# Reshaping a nanobody against a PemK/MazF toxin

The target is a PemK/MazF family toxin from a type II toxin-antitoxin system of the Terrabacteria group.

Target sequence: MRGDIHRLRAPQGRRGHEQAGERFAVILQSDDLMLSTVLVAPTSRSALPRSFRPTISIGGERTQVLVEQTSAVAPERLGSLVGHVSREELDGIDGALRLALQLD

The binder is a 125-residue nanobody, numbered sequentially rather than by an antibody scheme.

Starting sequence: QVQLVESGGGVVQTGDSLMLSCTVSGHISNSYIIGWFRQTPRKQREFVAAIWSSLRVAIYGNSVKGRFTVSRDNAKNMVYLRMNSLKPEDTAVYFCAVLEDGDGDKKNPNSYGYWGQGTQVTVSS

Here is the predicted structure of the unmutated complex.
Amino acid sequence: MRGDIHRLRAPQGRRGHEQAGERFAVILQSDDLMLSTVLVAPTSRSALPRSFRPTISIGGERTQVLVEQTSAVAPERLGSLVGHVSREELDGIDGALRLALQLD
Amino acid sequence: QVQLVESGGGVVQTGDSLMLSCTVSGHISNSYIIGWFRQTPRKQREFVAAIWSSLRVAIYGNSVKGRFTVSRDNAKNMVYLRMNSLKPEDTAVYFCAVLEDGDGDKKNPNSYGYWGQGTQVTVSS
């Protein structure tokens, strides 16, 4: 559902978690849409802080949601569900999306 | 701990449509995938389709894309496989299965931990 946090696999078939850092994505797609892809925003612990990159917690670690990198991903790229953003975190993500897309 | 029961199989003619049902019951996580697979004698199980429990998204095997549609009814705990434009090569035993490990390969039958008994679909020419 929207606000769920999944592991995100690389599009070129990255092999397991032996590569640098786990990647995660927040589901942004409306729960009412029936699409062949899933709209997500990736997360990063190493990205530079920006006003359009809200902070969330995944497994107790703070990370940034890269709303400017929102994209459609193939469903096969979604790994395990690892969490769900809080209401406050989702409000922050929604505000960042409005800012990045000029949807005031 | 999870039980799966397929129904709706039968004998049909080439070009017909058929809908299979999968009833899912028992103790299951909040996030899982229902996969449809089919098997003919002397062949490995072939991936047909999968649908997420918490997302309105599905994936399909290449041989059925455009002809088959998977859907779900959350109120009834049922998953459906609508098979249109059936061909003799669609003749198989059809299974539904549950994948609870979201990191598993969704198209690999070995990733699925619970299976139904199967329902026979026969498409005559």

The target site combines strand residues such as R7, I27 and V38, helical P75 and E76, and loops around M34 and S80. The nanobody meets it with its three binding loops, CDR1, CDR2 and CDR3. All structures and binding effects here are computed and would need testing at the bench. Each mutant is compared with its parent, the best design up to that point.

## N30R, R56L and A58Y

In the binder, N30 of CDR1 and A58 of CDR2 have no lasting target contact, while R56 rests against target M34. Do these replacements make binding tighter, looser or the same?

About the same, by prediction, so the parent stays. L56 meets target D32, L33 and M34 and forms a backbone hydrogen bond with L35. Y58 lies along target M34, L35 and S36, while R30 finds no partner. The added contacts do not explain the flat result.

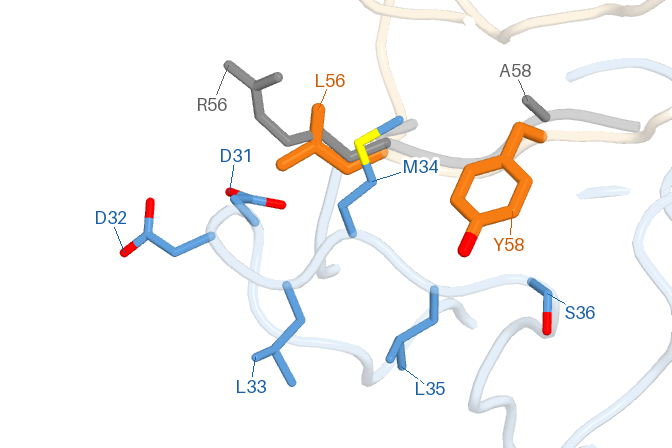
R56L and A58Y beside target D31 to S36, with old side chains gray, new ones orange and target residues blue. Here and below, any dashes link polar atoms that lie close in one sampled model; a bond that most other predictions lack is treated as absent in the text.

## L55P

Binder L55, in CDR2, only grazes target M1, I27 and L78. Is proline here a help, a hindrance or neither?

A predicted help, and this mutant becomes the parent. P55 settles against target V38 and L78. Binder S54 gains a hydrogen bond to the backbone of target M1, though binder D103 loses a backbone bond to target S80. Proline's ring probably stiffens the loop while fitting this nonpolar patch.

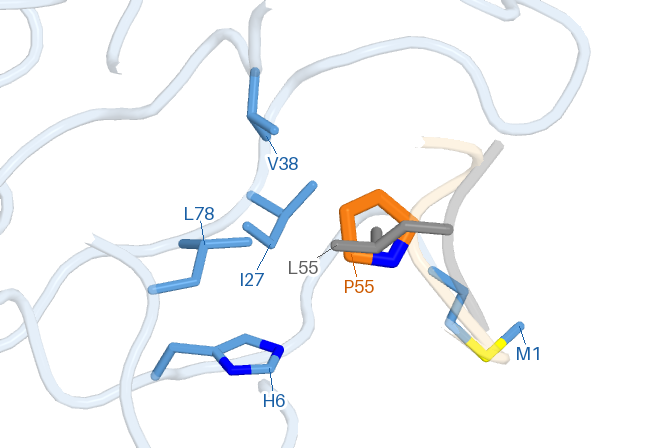
L55P near target I27, V38 and L78.

## R56P and G102P

Binder R56 leans on target M34, and G102 in CDR3 skims target L78, G79 and S80. Suppose both become proline: what happens to binding?

It is expected to weaken sharply, and the parent is kept. No reliable bound arrangement emerges. Proline restricts the backbone and removes its hydrogen-bond donor, which either loop might tolerate poorly.

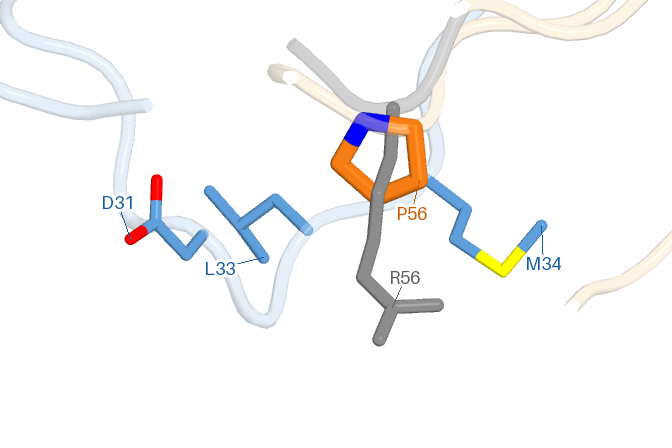
R56P beside target D31, L33 and M34.

## N30S, I51V and D103A

Binder N30 brushes target L81, and I51 in CDR2 brushes target M34. D103 in CDR3 forms a salt bridge with target R7 and hydrogen bonds with S80. Should we expect these replacements to improve the binder?

No, expect a steep decline; the parent remains. The complex cannot be modelled with confidence. Losing the aspartate's charge and hydrogen bonds is the likeliest cause, though it is not tested alone.

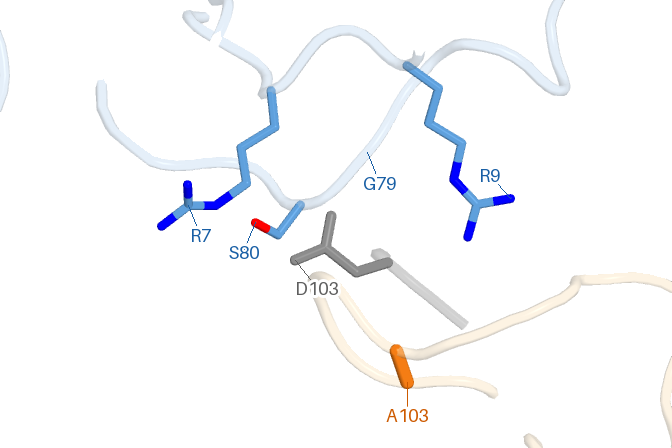
D103A, laid onto the earlier design's pose, near target R7, R9 and S80.

## R56N

Binder R56 contacts target M34. Is a mutant with the shorter, neutral asparagine worth pursuing?

Not for binding, which is predicted to be about unchanged, so R56 stays. N56 touches target L33 and M34 and hydrogen bonds to the L33 backbone. Arginine's charge seems dispensable here.

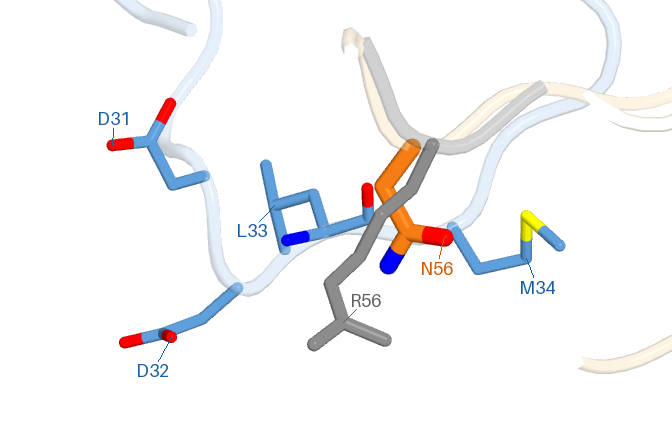
R56N beside target L33 and M34.

## D103R, G104H and K107R

In CDR3, D103 engages target R7 and S80, while G104 and K107 lightly contact target R9 and E76, respectively. Is it fair to say this mutant outperforms the parent?

No, it is predicted to fall far short and is dropped. It has no convincing placement on the target. R103 would face target R7 with a like charge, a plausible culprit, although the other replacements may contribute.

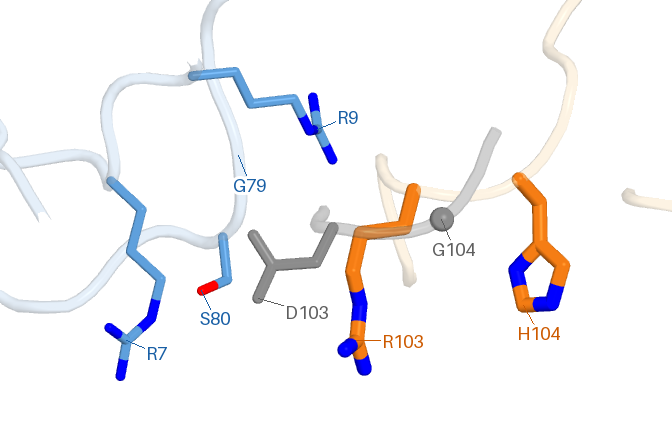
D103R and G104H near target R7, R9 and S80.

## N30R and A58Y

Binder N30 and A58 sit at the fringes of target L81 and M34, respectively. With P55 in place, is binding tighter, looser or the same after these replacements?

Tighter, by prediction, and both are carried forward. R30 forms a salt bridge with target D4, Y58 covers target M34, L35 and S36, and binder P55 now reaches target I27. This pair brought no gain alongside L55 and L56, so its value apparently depends on the surrounding loop.

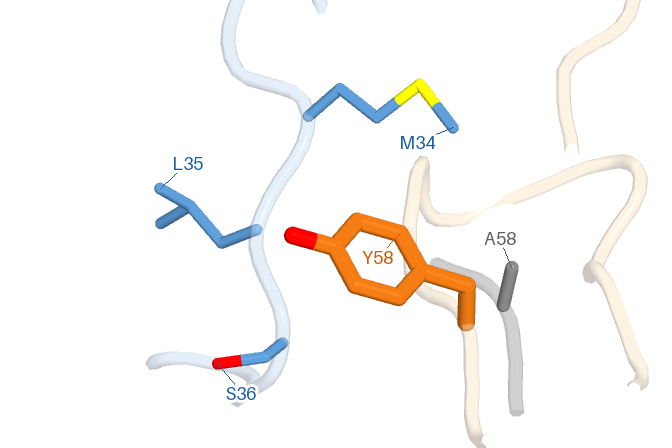
A58Y against target M34, L35 and S36.

## R30S

Binder R30 pairs with target D4. Does serine help, hinder or do neither?

It hinders predicted binding, so R30 is retained. S30 merely brushes target L81, and the salt bridge is gone. This single replacement suggests that arginine's reach and positive charge contribute in their own right.

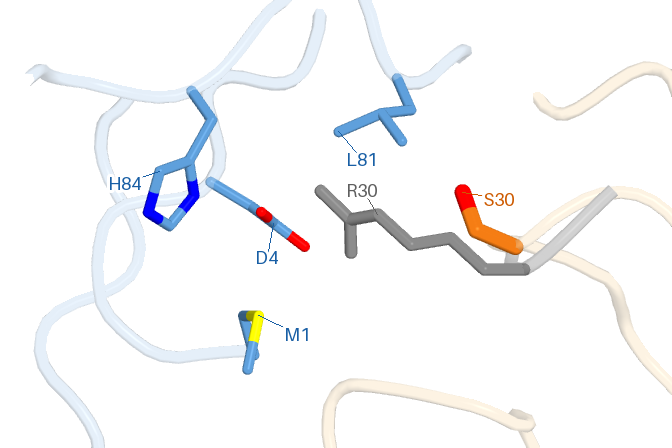
R30S near target D4 and L81.

## S31M and Y58H

Binder S31, in CDR1, touches target L81, and Y58 spans target M34 to S36. What would happen if both replacements were introduced?

Binding would probably weaken greatly, and the parent stands. The model gives no trustworthy complex. Histidine is more polar than tyrosine and may suit this stretch poorly, but methionine could also crowd its surroundings.

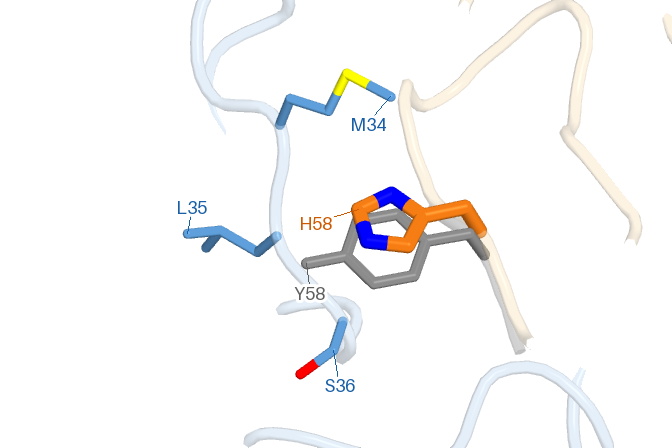
Y58H beside target M34, L35 and S36.

## P55A

Binder P55 nestles among target I27, V38 and L78. If we introduce alanine, should we expect improvement?

No, a large decline is expected, so proline stays. The binding geometry becomes uncertain. Alanine offers neither proline's rigidity nor the nonpolar bulk of the original leucine, and this patch may need at least one of them.

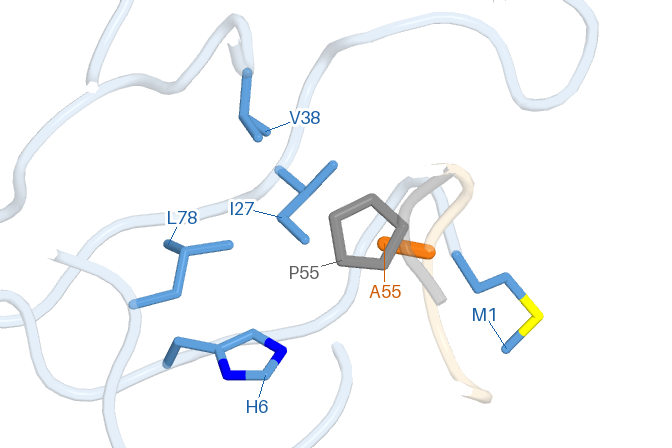
P55A among target I27, V38 and L78.

## Y58V and G102R

Binder Y58 lies over target M34 to S36, while G102 passes lightly by target L78 to S80. Is this mutant worth pursuing?

No, it is predicted to bind far worse and is set aside. No dependable interface forms in the model. Valine lacks the broad ring, and arginine adds bulk and charge where there was no side chain; either could be responsible.

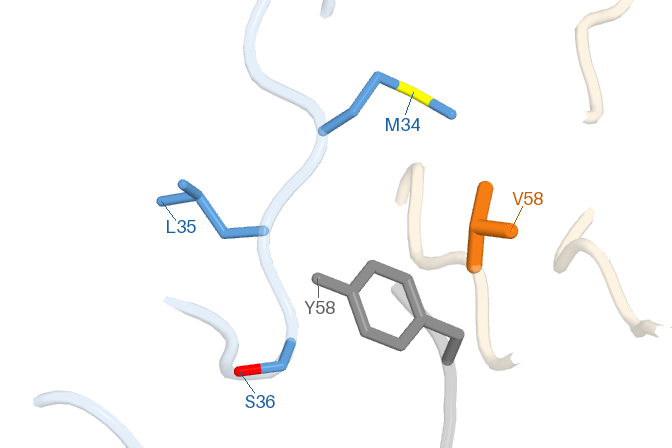
Y58V beside target M34, L35 and S36.

## Y58R

The ring of binder Y58 contacts target M34, L35 and S36. Does arginine outperform it?

No, arginine is predicted to underperform badly, and tyrosine stays. The binder's position is left unresolved. Since earlier designs tolerate alanine here, losing the ring is probably only part of the story: a long, charged side chain seems ill suited to this uncharged stretch.

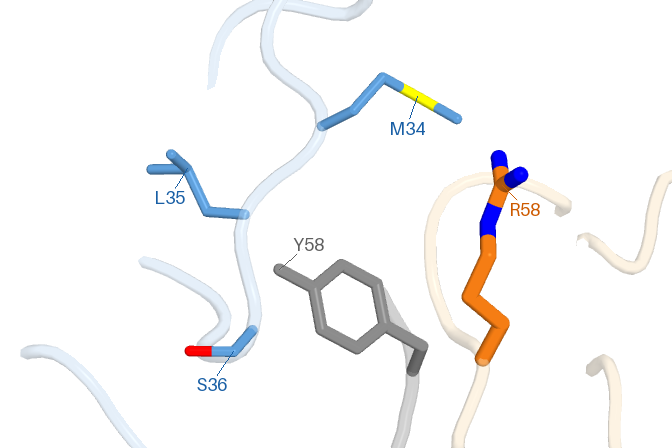
Y58R beside target M34, L35 and S36.

## V57M, Y58H and G102Q

Binder V57, in CDR2, fits against target V38 and P75. Y58 covers target M34 to S36, and G102 skirts target L78 to S80. What is your verdict: tighter, looser or the same?

Much looser, by prediction, leaving the parent in place. No credible docking results. Both Y58H mutants and every G102 mutant have fared poorly, but always with other replacements, so the blame cannot be assigned.

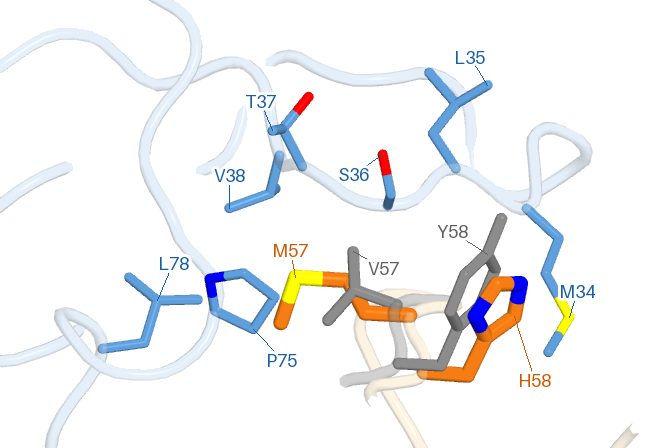
V57M and Y58H near target M34 to V38 and P75.

## I51G, I59T and G104S

In CDR2, I51 contacts target M34, and I59 contacts target P75 and E76. In CDR3, the backbone of G104 hydrogen bonds to target R9. Are these replacements a help, a hindrance or neither?

A severe predicted hindrance, and none is kept. The model cannot settle on a complex. Shrinking both isoleucines removes nonpolar surface, and serine may disturb a backbone shape that glycine allows.

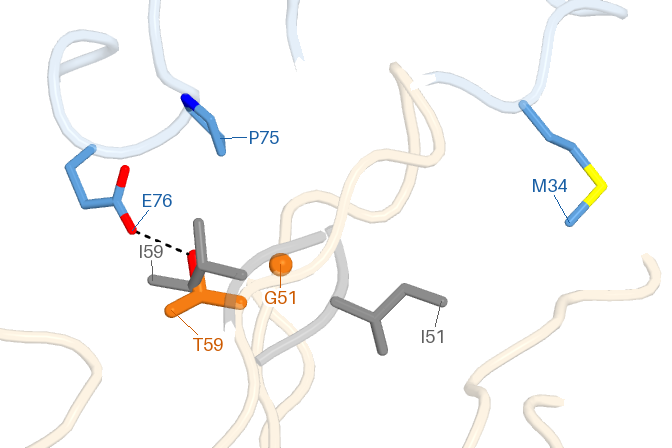
I59T and I51G near target M34, P75 and E76.

## S31I, S54T and R56L

Binder S31 touches target L81, and S54 hydrogen bonds to the backbone of target M1. R56 contacts target M34 and bonds backbone to backbone with L35. Suppose all three change: what happens to binding?

It would likely improve, and this mutant becomes the parent. I31 reaches target H6 as well as L81. T54 keeps its hydrogen bond and also presses against target M1, while L56 preserves arginine's contacts. Adding nonpolar surface without sacrificing hydrogen bonds probably helps, though no single replacement can take the credit.

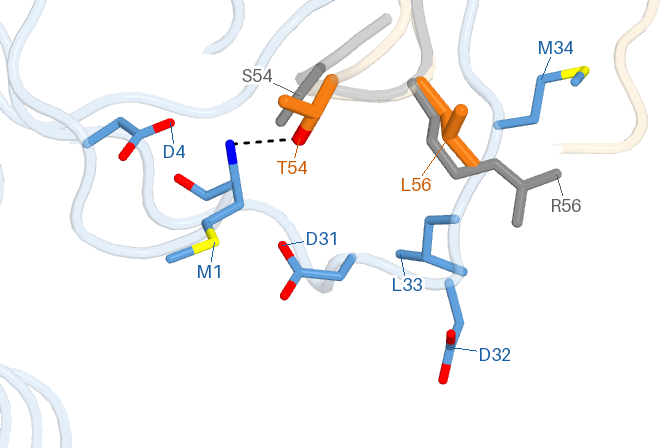
R56L and S54T near target M1, D4, L33 and M34.

## V57S

Binder V57 sits against target V38 and P75. Should we expect serine to improve matters?

No, expect a major decline; valine is retained. The mutant has no well-defined bound position. A small polar side chain probably leaves a gap against these nonpolar residues and puts a hydroxyl where it has few partners.

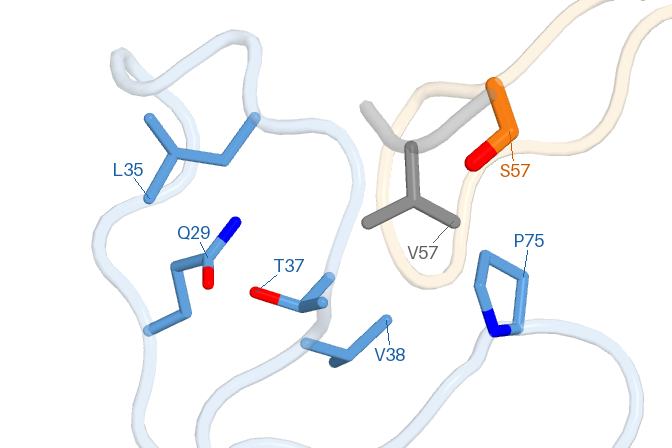
V57S near target L35, V38 and P75.

## Y58F

Binder Y58 lies along target M34 to S36, with its backbone hydrogen bonded to L35. Is phenylalanine worth pursuing?

Not for binding: the prediction hardly changes, and Y58 stays. F58 keeps the same contacts, including the backbone bond. The ring appears to do the side chain's work, with little need for the hydroxyl.

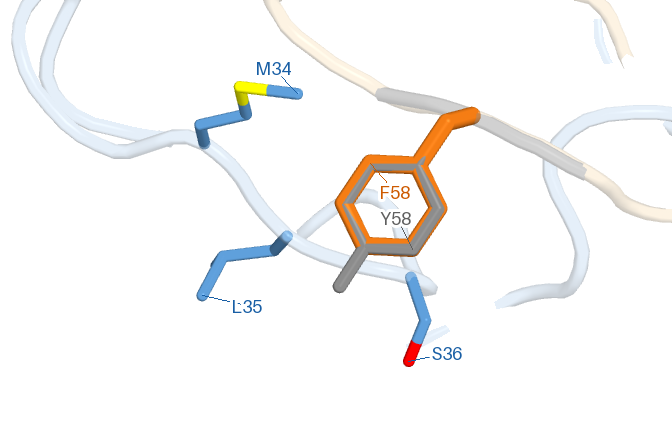
Y58F against target M34, L35 and S36.

## I31L, I51S and L56G

Binder I31 contacts target H6 and L81. I51 and L56 both meet target M34, and the L56 backbone bonds to target L35. Does this mutant outperform the parent?

No, it is predicted to do far worse, so the parent holds. The modelled complex is unreliable. Serine and glycine would strip nonpolar cover from target M34 and might loosen CDR2, though an effect of I31L cannot be excluded.

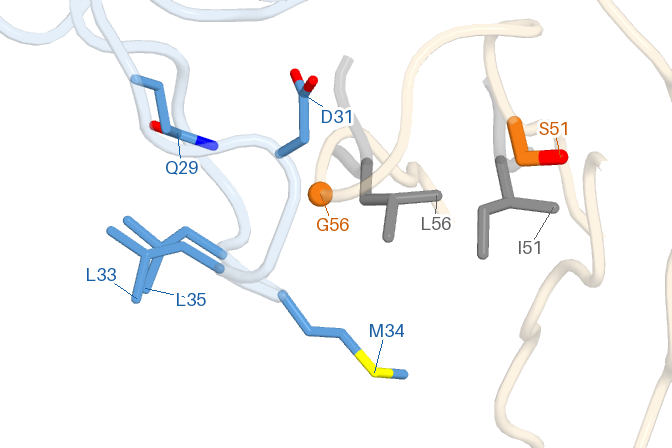
L56G and I51S near target L33, M34 and L35.

## L56I and V57F

Binder L56 touches target M34 and shares a backbone bond with L35, while V57 meets target V38 and P75. Is binding tighter, looser or the same with these replacements?

Far looser, by prediction, and neither is adopted. No binding mode is clearly supported. Phenylalanine may be too large for valine's space, or isoleucine's branch near the backbone may disturb the pairing with target L35.

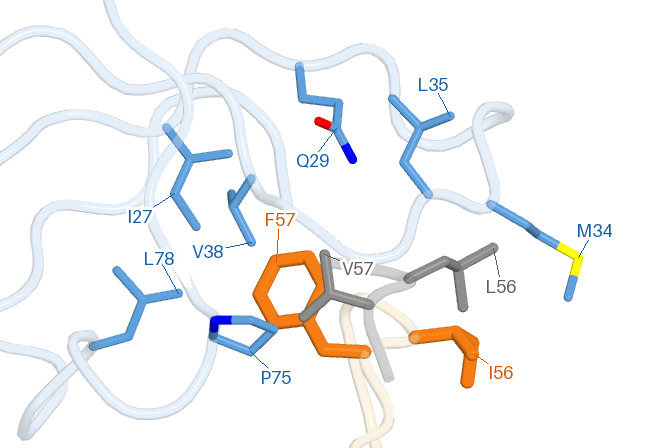
V57F and L56I near target M34, L35, V38 and P75.

## What this target wants from a binder

The best design carries N30R, S31I, S54T, L55P, R56L and A58Y. It has a confidently modelled interface and is predicted to bind far better than the start.

Final sequence: QVQLVESGGGVVQTGDSLMLSCTVSGHISRIYIIGWFRQTPRKQREFVAAIWSTPLVYIYGNSVKGRFTVSRDNAKNMVYLRMNSLKPEDTAVYFCAVLEDGDGDKKNPNSYGYWGQGTQVTVSS

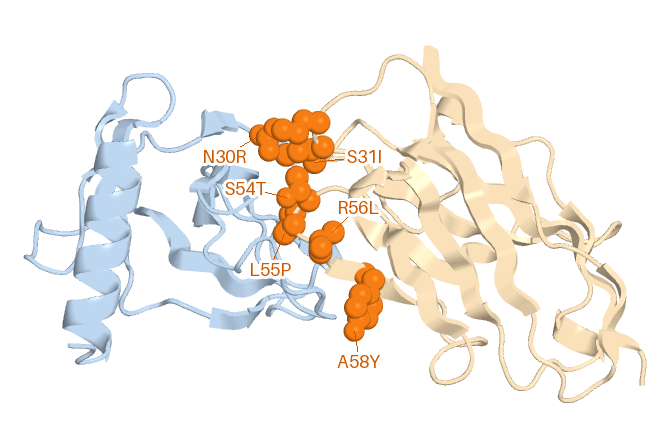
The final complex, with the target pale blue, the binder pale orange and side chains that differ from the start as orange spheres.

The predictions favor a closely fitted, largely nonpolar CDR2. Single replacements support proline at binder position 55 against target I27, V38 and L78, valine at 57 against target V38 and P75, and tyrosine or phenylalanine at 58 along target M34 to S36. Binder I51, W52 and I59 extend this surface over target M34 and P75, though none is tested alone. Position 56 is more forgiving, accepting arginine, asparagine or leucine; in the best design its backbone pairs with target L35.

Around this core, the predictions favor a long, positive side chain at binder position 30 for target D4. Evidence from combined replacements also supports isoleucine at 31, threonine at 54, and an aspartate at 103 facing target R7 and S80. Binder K107 completes the charge pairing with target E76.

The predictions disfavor alanine at binder position 55, serine at 30 or 57, and arginine at 58. Bulky residues at 57, proline or glycine at 56, smaller residues at 51, and replacements of G102, D103 or G104 also warrant caution, though their poor results all come in combination.